Shaping a minibinder against a staphylococcal MarR-type protein

A histidine, its ring able both to pack and to form hydrogen bonds, stood on a helix at the heart of our site, with glycines and aromatic side chains nearby. The target was an HTH MarR-type domain-containing protein from Staphylococcus, and its partner was a 69-residue minibinder.

Target sequence: MEFTYSYLFRMISHEMKQKADQKLEQFDITNEQGHTLGYLYAHQQDGLTQNDIAKALQRTGPTVSNLLRNLERKKLIYRYVDAQDTRRKNIGLTTSGIKLVEAFTSIFDEMEQTLVSQLSEEENEQMKANLTKMLSSLQ

Starting binder: DKKKRKRELLKQLRQLQKDAQKFFRKGIKKLKKMKDDGDDKEKYIKRIEKSAKFIYFMIFFLELDIADL

The predicted pose of the binder on its target:
Amino acid sequence: MEFTYSYLFRMISHEMKQKADQKLEQFDITNEQGHTLGYLYAHQQDGLTQNDIAKALQRTGPTVSNLLRNLERKKLIYRYVDAQDTRRKNIGLTTSGIKLVEAFTSIFDEMEQTLVSQLSEEENEQMKANLTKMLSSLQ
Amino acid sequence: DKKKRKRELLKQLRQLQKDAQKFFRKGIKKLKKMKDDGDDKEKYIKRIEKSAKFIYFMIFFLELDIADL
């Protein structure tokens, strides 16, 4: 039986998620918590306050306060006094928070390698080119 | 009920997609201001790439959860 592209895309995506869930369950974070951790990972050296995070993520103060409290309770972030302004409390990733972001991305890197493991380099390059053309047709 | 849950998840998805786009724009803007030499720029690029990958995979799983409803 020949499958449609729509079916193949859905099945591949679902299989990747199923295999990844077994490894990702250990992280126990929400999507909003994940965004917050990713933002901190990229920008924490800029000295980020709760208000900076709320503005960047377009969230209300109370919503961000709850997100940060939960992440702090999970020991993924910490608060510290700014070196130049003692009234300013910055937020940074703990070592565990950094390891979580990096472990999460490593799992997806592994899933990508598994996905293409039965393709030659040439087949993979052609597949990406063809999929990009298909995407362009829908944009 | 499933319709209400789907609408809530769709709202979350749109917000996460907006956040990701702004995240990329800020990252690119900062990179344009950084000096082209040195390890600091390369380290920042890698942080942006990992953060973006992390965020987009969270969006991807949310999309699948919505599709299952």
């Amino acid at each position: 039986m020949e499958f449609t592209y729509s079916y193949l895309f859905r099945m591949i995506s679902h299989e990747m998620k199923q295999k990844a869930d077994q490894k990702l369950e250990q992280f126990d974070i929400t999507n909003e918590q994940g965004h917050t951790l990713g933002y901190l990972y990229a920008h924490q050296q800029d000295g980020l306050t709760q208000n900076d995070i709320a503005k960047a993520l377009q969230r209300t103060g109370p919503t961000v306060s709850n997100l940060l409290r939960n992440l702090e309770r999970k020991k993924l972030i910490y608060r510290y006094v700014d070196a130049q302004d003692t009234r300013r409390k910055n937020i940074g990733l703990t070592t565990s928070g950094i390891k979580l972001v990096e472990a999460f991305t490593s799992i997806f890197d592994e899933m990508e390698q598994t996905l293409v493991s039965q393709l030659s380099e040439e087949e993979n390059e052609q597949m990406k080119a063809n999929l990009t053309k298909m995407l362009s047709s829908l944009q | 009920d499933k319709k209400k849950r789907k609408r809530e998840l769709l709202k979350q998805l749109r917000q996460l997609q907006k956040d990701a786009q702004k995240f990329f724009r800020k990252g690119i803007k900062k990179l344009k201001k950084m000096k082209d030499d040195g390890d600091d720029k390369e380290k920042y690029i890698k942080r942006i790439e990992k953060s973006a990958k992390f965020i987009y995979f969270m969006i991807f799983f949310l999309e699948l959860d919505i599709a299952d409803l």

Every structure and outcome here came from computation, and none from measurement. The binder met the target with two helices. The first laid Leu16 against the target's His35 and reached toward its Tyr39 and Gln58. The second set Phe54, Phe57 and Phe61 along a largely nonpolar surface around the target's Phe104 and Phe108. Each trial was built on the best design so far, which I'll call the working design, and compared with it.

The first trial changed Leu64 to Tyr, and the target was predicted to find this binder a looser partner. Late in the second helix, the leucine had rested against the target's Ser13 and Lys17. With tyrosine, no reliable arrangement of the complex emerged, so I can only suggest that the longer, rigid ring fitted poorly.

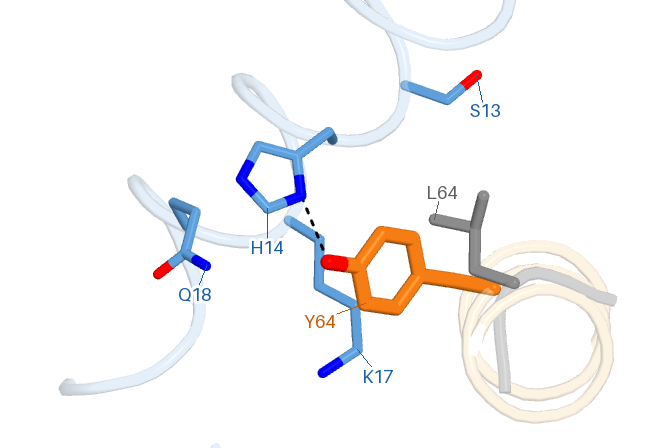
Leu64 to Tyr near the target's Ser13 and Lys17, with the old side chain gray, the new one orange and target residues blue. The close-ups each come from a single predicted structure, whose polar contacts are dashed; some don't hold up in repeat predictions, and the text doesn't count them.

In the second trial, Phe61 to Gly was modelled as an affinity-reducing change. The ring had covered the target's Lys17, Ala20, Leu24 and Phe108, and without it the binder's placement became uncertain. Glycine offers no side chain to bury and tends to loosen helices, and either could have mattered.

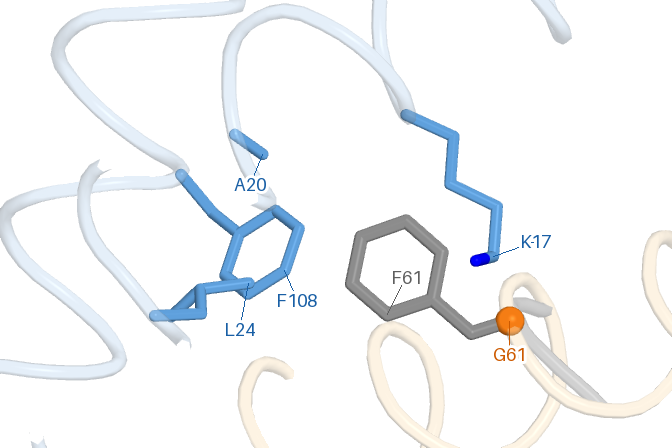
Phe61 to Gly, laid onto the earlier design's pose, beside the target's Lys17, Ala20, Leu24 and Phe108.

With Phe57 to Met and Met58 to Trp together, the binder was expected to grip the target worse. In the middle of the second helix, Phe57 had touched the target's Phe104 and Phe108, and Met58 the target's Asn31 and Phe104. The variant gave no trustworthy structure, and I couldn't divide the blame between the changes.

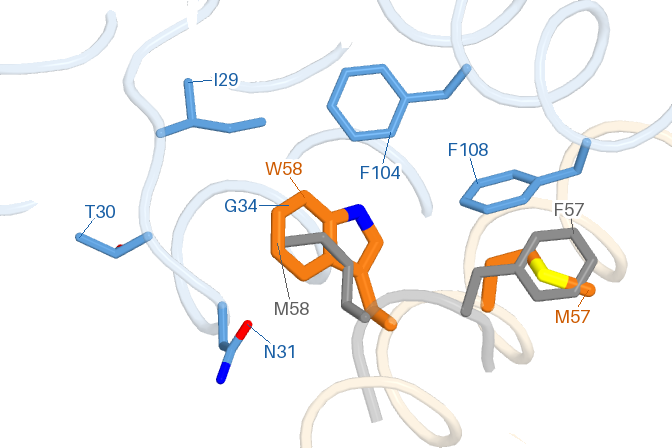
Phe57 to Met and Met58 to Trp near the target's Asn31, Phe104 and Phe108.

Next, Ile55 to Pro, within the second helix, strongly disfavored predicted binding. Isoleucine had leaned on the target's His35, whereas the proline variant could not be placed with confidence. Proline lacks the backbone hydrogen that a helix needs, so it probably disturbed the helix carrying much of the interface.

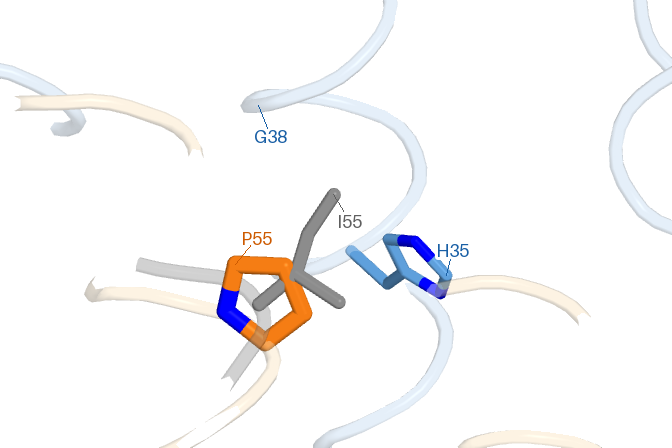
Ile55 to Pro beside the target's His35 and Gly38.

After Phe24 to Leu and Met58 to Trp, the modelled interface was plausibly less stable. Phe24, in the first helix, had made no consistent contact with the target, while Met58 had lain directly against it. No dependable complex emerged. The bulky tryptophan was a natural suspect, but this pairing did not isolate it.

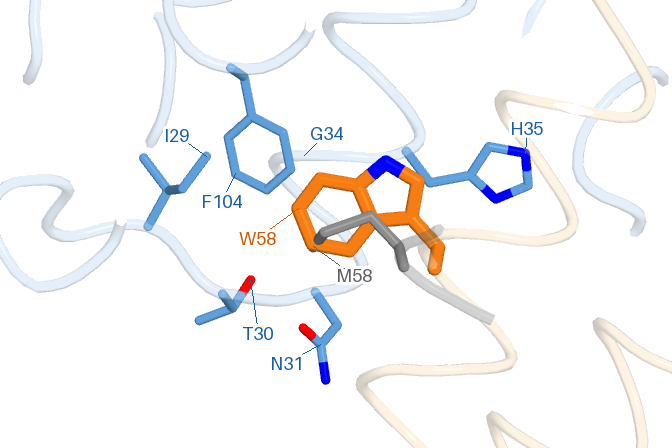
Met58 to Trp near the target's Asn31, Gly34, His35 and Phe104.

Judged against the working design, still the starting sequence, Phe61 to Ser diminished predicted binding. The binder's position was again unresolved. A small polar group, like glycine before it, seemed a poor substitute for a large nonpolar one over the target's Ala20 and Leu24.

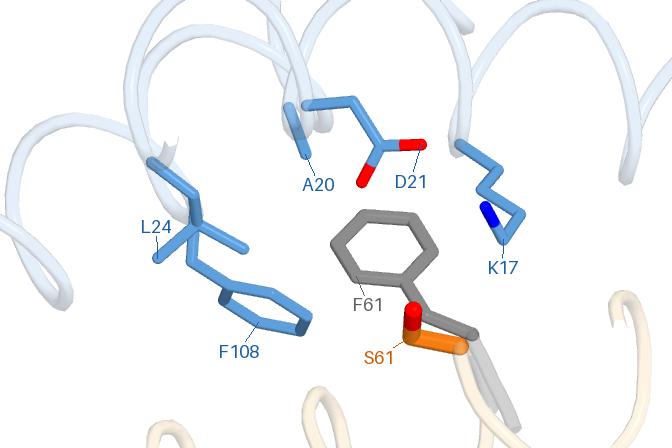
Phe61 to Ser near the target's Lys17, Ala20, Leu24 and Phe108.

When Ser51 to Ala was built into the second helix, the target was predicted to find an essentially unchanged partner. Serine had formed a hydrogen bond to the backbone of the target's Gly38, and alanine instead nestled against that glycine and the target's Ala42. Packing apparently made up for the bond, and the working design kept its serine.

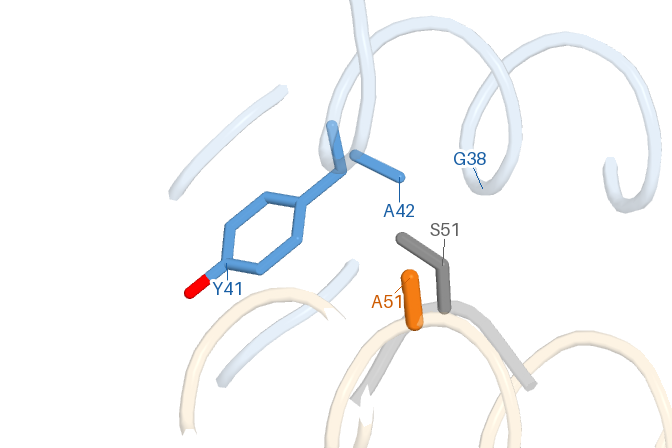
Ser51 to Ala beside the target's Gly38, Tyr41 and Ala42.

The eighth trial combined Arg47 to His with Phe61 to Met, and was computed to enhance affinity. Early in the second helix, histidine kept arginine's contact with the target's Tyr41 and added both packing and a backbone hydrogen bond at the target's Ala42. Methionine stayed on the target's Lys17 and Ala20, trading its Leu24 and Phe108 for Asp21.

The whole binder also shifted. Its Glu8 gained a salt bridge to the target's Arg59, while nearing the like-charged Glu32, a target residue that the binder's Gln12 now touched. Binder Lys30 lost its salt bridge to target Asp46, and binder Met58 left target Phe104. Neither change could claim the credit alone, and both entered the working design.

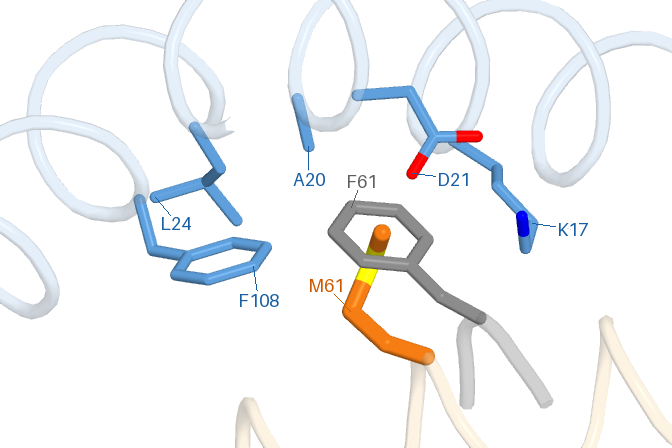
Phe61 to Met near the target's Lys17, Ala20, Asp21 and Leu24.

With Met58 to Trp alone, this new binder was predicted to hold the target less well. Methionine had lain against the target's Asn31, Gly34 and His35, and tryptophan exchanged His35 for Phe104. Binder Asp65 gained a hydrogen bond to target Asn31, but binder Asp19 lost one to target His35. The large ring may have unsettled the fit around that histidine.

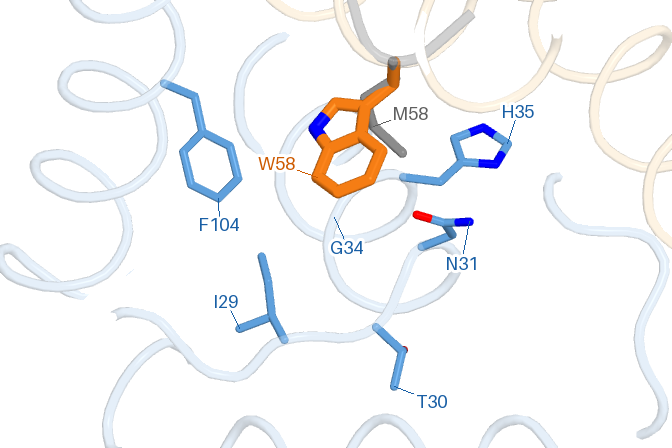
Met58 to Trp among the target's Asn31, Gly34, His35 and Phe104.

Phe57 to Met, by itself on the binding face, disfavored binding in the prediction. The ring had rested on the target's Phe108, and methionine reached the target's Leu24 and Phe104 as well. However, binder Ser51 parted from target Ala42, and binder Met58 from target His35. Those losses may have outweighed the wider local reach.

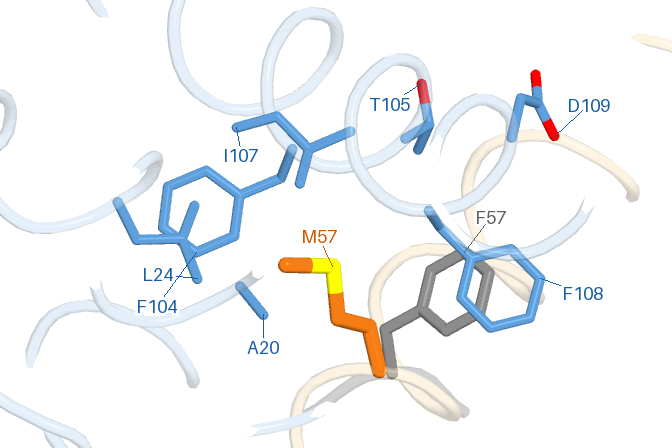
Phe57 to Met near the target's Leu24, Phe104 and Phe108.

The computed interface after Phe23 to Tyr was plausibly less stable. From the first helix, either ring lay against the target's Ala42 and His43. Elsewhere, binder His47 gained a hydrogen bond to the backbone of target Tyr41 and binder Lys53 reached target Phe108, while binder Met58 lost target His35. These contacts did not clearly explain the result.

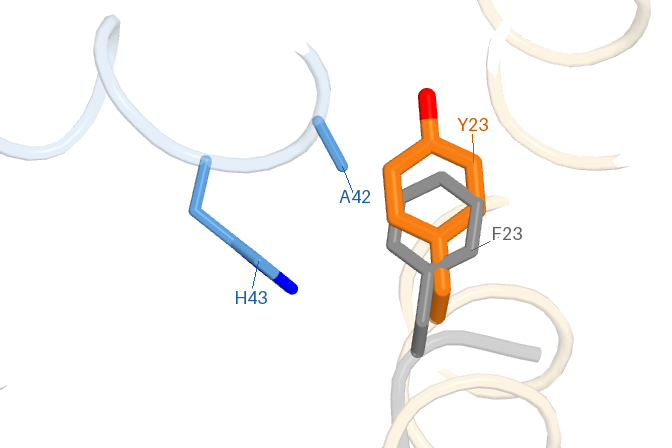
Phe23 to Tyr beside the target's Ala42 and His43.

Compared with the working design, Leu62 to Ile improved predicted binding. This second-helix leucine had only grazed the target's Asn31, whereas isoleucine settled against it. Binder Gln12 also gained a hydrogen bond to that asparagine, and binder Lys11 met target Arg59. Branching closer to the backbone perhaps suited the space better, and the change was carried forward.

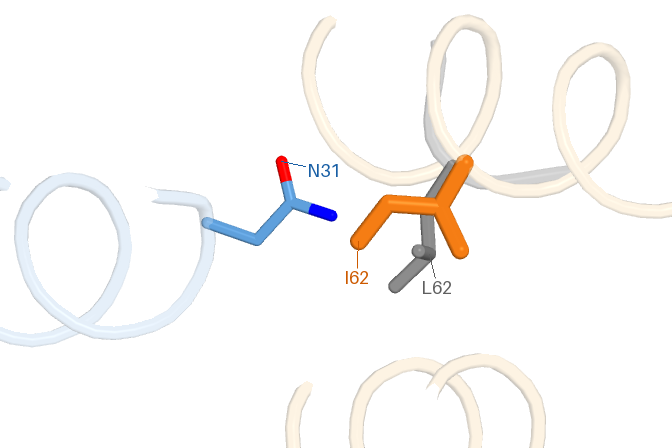
Leu62 to Ile beside the target's Asn31.

When Phe60 to Ala was introduced, the target was expected to find a looser partner. The ring had extended from the second helix onto the target's Ser13 and Met16, but alanine made no lasting contact. Binder Met61 also lost target Asp21, and binder Leu64 lost target Ser13, suggesting that the ring helped seat this end of the helix.

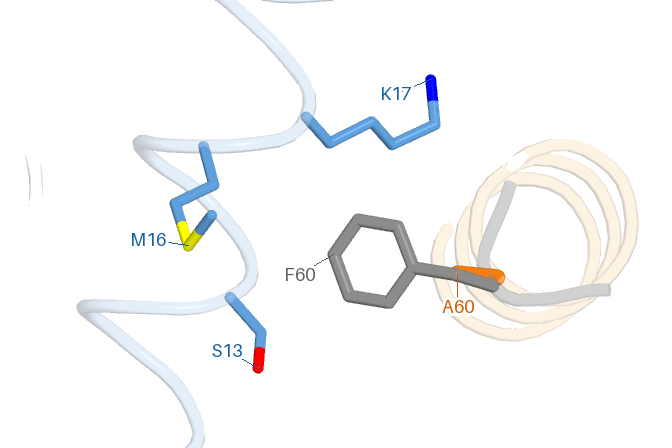
Phe60 to Ala near the target's Ser13, Met16 and Lys17.

In the modelled complex, Gln15 to Ala was an affinity-enhancing change. The first-helix glutamine had touched the target's Gln58, and alanine kept that contact while adding the target's Leu57. A compact, helix-favoring side chain may have let the surfaces meet more snugly. Alanine joined the working design.

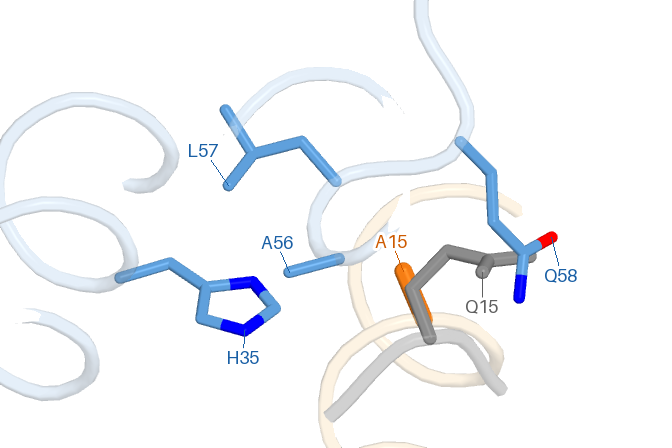
Gln15 to Ala near the target's Leu57 and Gln58.

With Asp19 to Met and Phe60 to Trp, the binder's predicted grip was far worse. In the first helix, methionine kept the target's Tyr39 and reached its Ala56, but gave up aspartate's hydrogen bond to its His35. Binder Gln12 also lost its bond to target Asn31. Tryptophan covered the target's Ser13, Met16 and Lys17 just as phenylalanine had. The contacts pointed toward position 19, though this trial could not settle it.

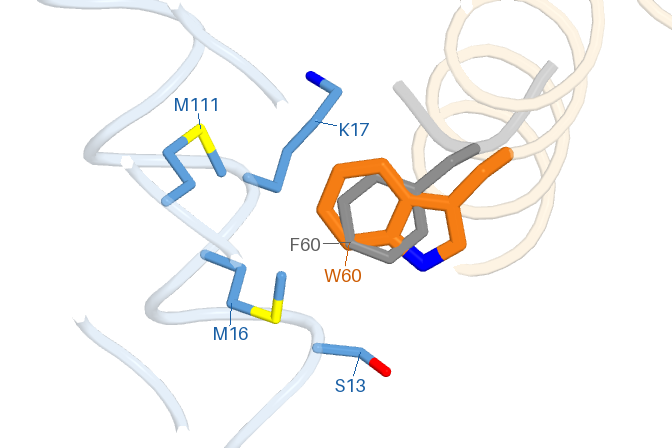
Phe60 to Trp near the target's Ser13, Met16, Lys17 and Met111.

Phe54 to Leu, at the center of the binding region, strongly disfavored computed binding. The ring had spanned the target's Gly34, Gly38, Val101, Phe104 and Thr105, of which leucine retained only Gly38 and Phe104. The binder's neighboring Ser51, Phe57 and Met58 lost contacts too. Glycines leave a hollow on a helix surface, and a broad, flat ring probably filled this one as leucine could not.

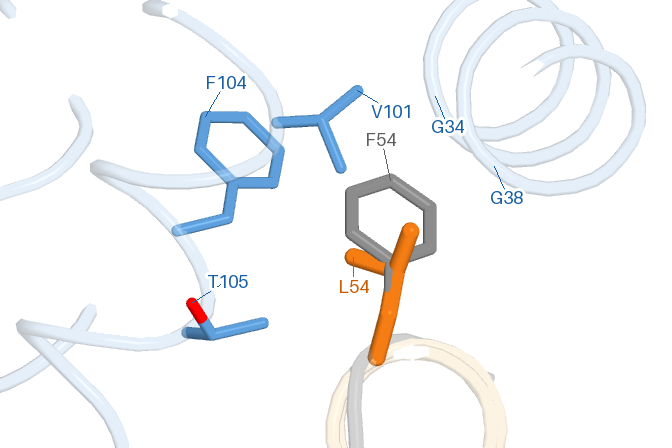
Phe54 to Leu among the target's Gly34, Gly38, Val101, Phe104 and Thr105.

After Asp19 to Met alone, the predicted interface was plausibly much less stable. Methionine lay against the target's Tyr39, Ala56 and Leu57, but the hydrogen bond to its His35 vanished. So did the links from binder Gln12 and Met58 to target Asn31, and from binder Lys11 to target Arg59. This change was enough for a large loss, suggesting that nonpolar contact could not replace a well-placed polar bond.

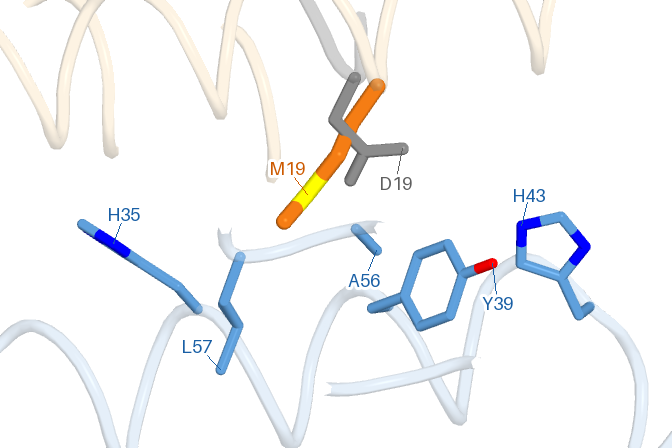
Asp19 to Met near the target's His35, Tyr39, Ala56 and Leu57.

Judged against a working design that now included Ile62 and Ala15, Phe57 to Met left predicted binding about the same. Methionine kept the target's Leu24, Phe104, Ile107 and Phe108, though not its Ala20 and Met111. The same change had hurt earlier, so its cost seemed to depend on the surrounding design. Phenylalanine stayed.

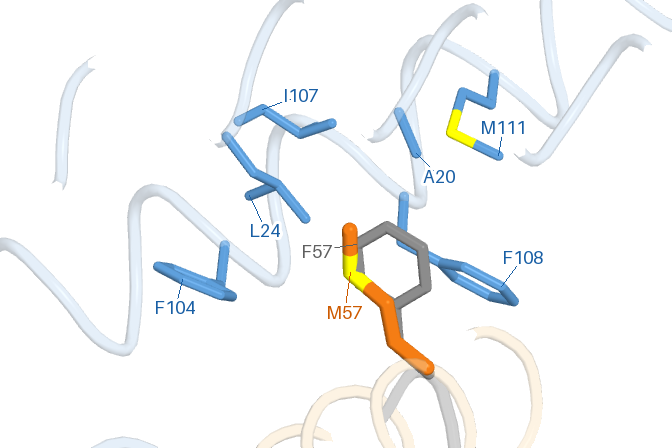
Phe57 to Met among the target's Leu24, Phe104, Ile107, Phe108 and Met111.

When Asp19 to Met and Met58 to Trp were built in together, the target was predicted to find a far looser partner. Tryptophan preserved the contacts of Met58, but Met19 touched only the target's Tyr39, and the hydrogen bonds to the target's His35 and Asn31 disappeared again. The outcome resembled that of Asp19 to Met alone, with no sign of rescue by tryptophan.

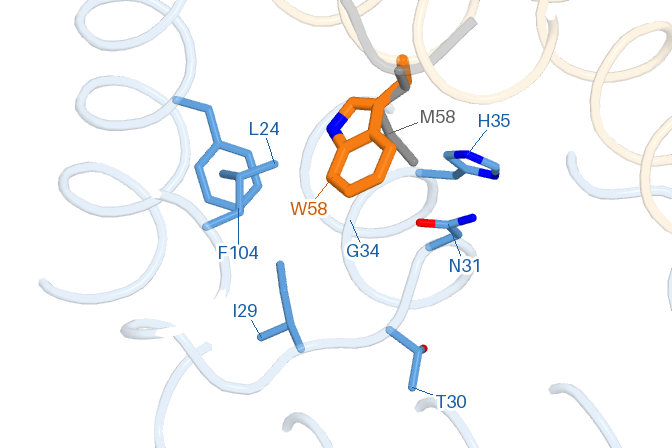
Met58 to Trp beside the target's Asn31, Gly34, His35 and Phe104.

The best design overall carried Gln15 to Ala, Arg47 to His, Phe61 to Met and Leu62 to Ile. It was predicted to bind far better than the starting design, with a confidently modelled interface.

Final binder: DKKKRKRELLKQLRALQKDAQKFFRKGIKKLKKMKDDGDDKEKYIKHIEKSAKFIYFMIFMIELDIADL

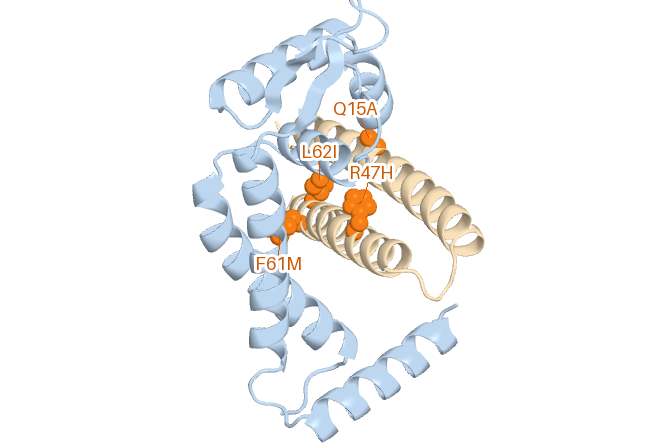
The whole final complex, with the target pale blue, the binder pale orange and side chains that differ from the start as orange spheres.

So what did this target want? The predictions favored an aromatic ring at binder position 54, over the target's Gly34 and Gly38, and an aspartate at binder position 19, hydrogen-bonded to the target's His35. Along the binder's second helix, they favored substantial nonpolar side chains: phenylalanine at 60, flexible methionine at 58, and phenylalanine at 57, where methionine was tolerated in only one setting. They also preferred a small alanine at 15, isoleucine at 62, and histidine at 47 with methionine at 61, a pair tested only together. Either serine or alanine served at 51.

The predictions argued against proline at binder position 55, very small side chains at 60 or 61, tryptophan at 58, and tyrosine at 23 or 64. Along with that proline, the costliest changes were leucine at 54 and methionine at 19. The favored binder kept its helix regular, filled the hollow over the glycines and gave the target's histidine a polar partner.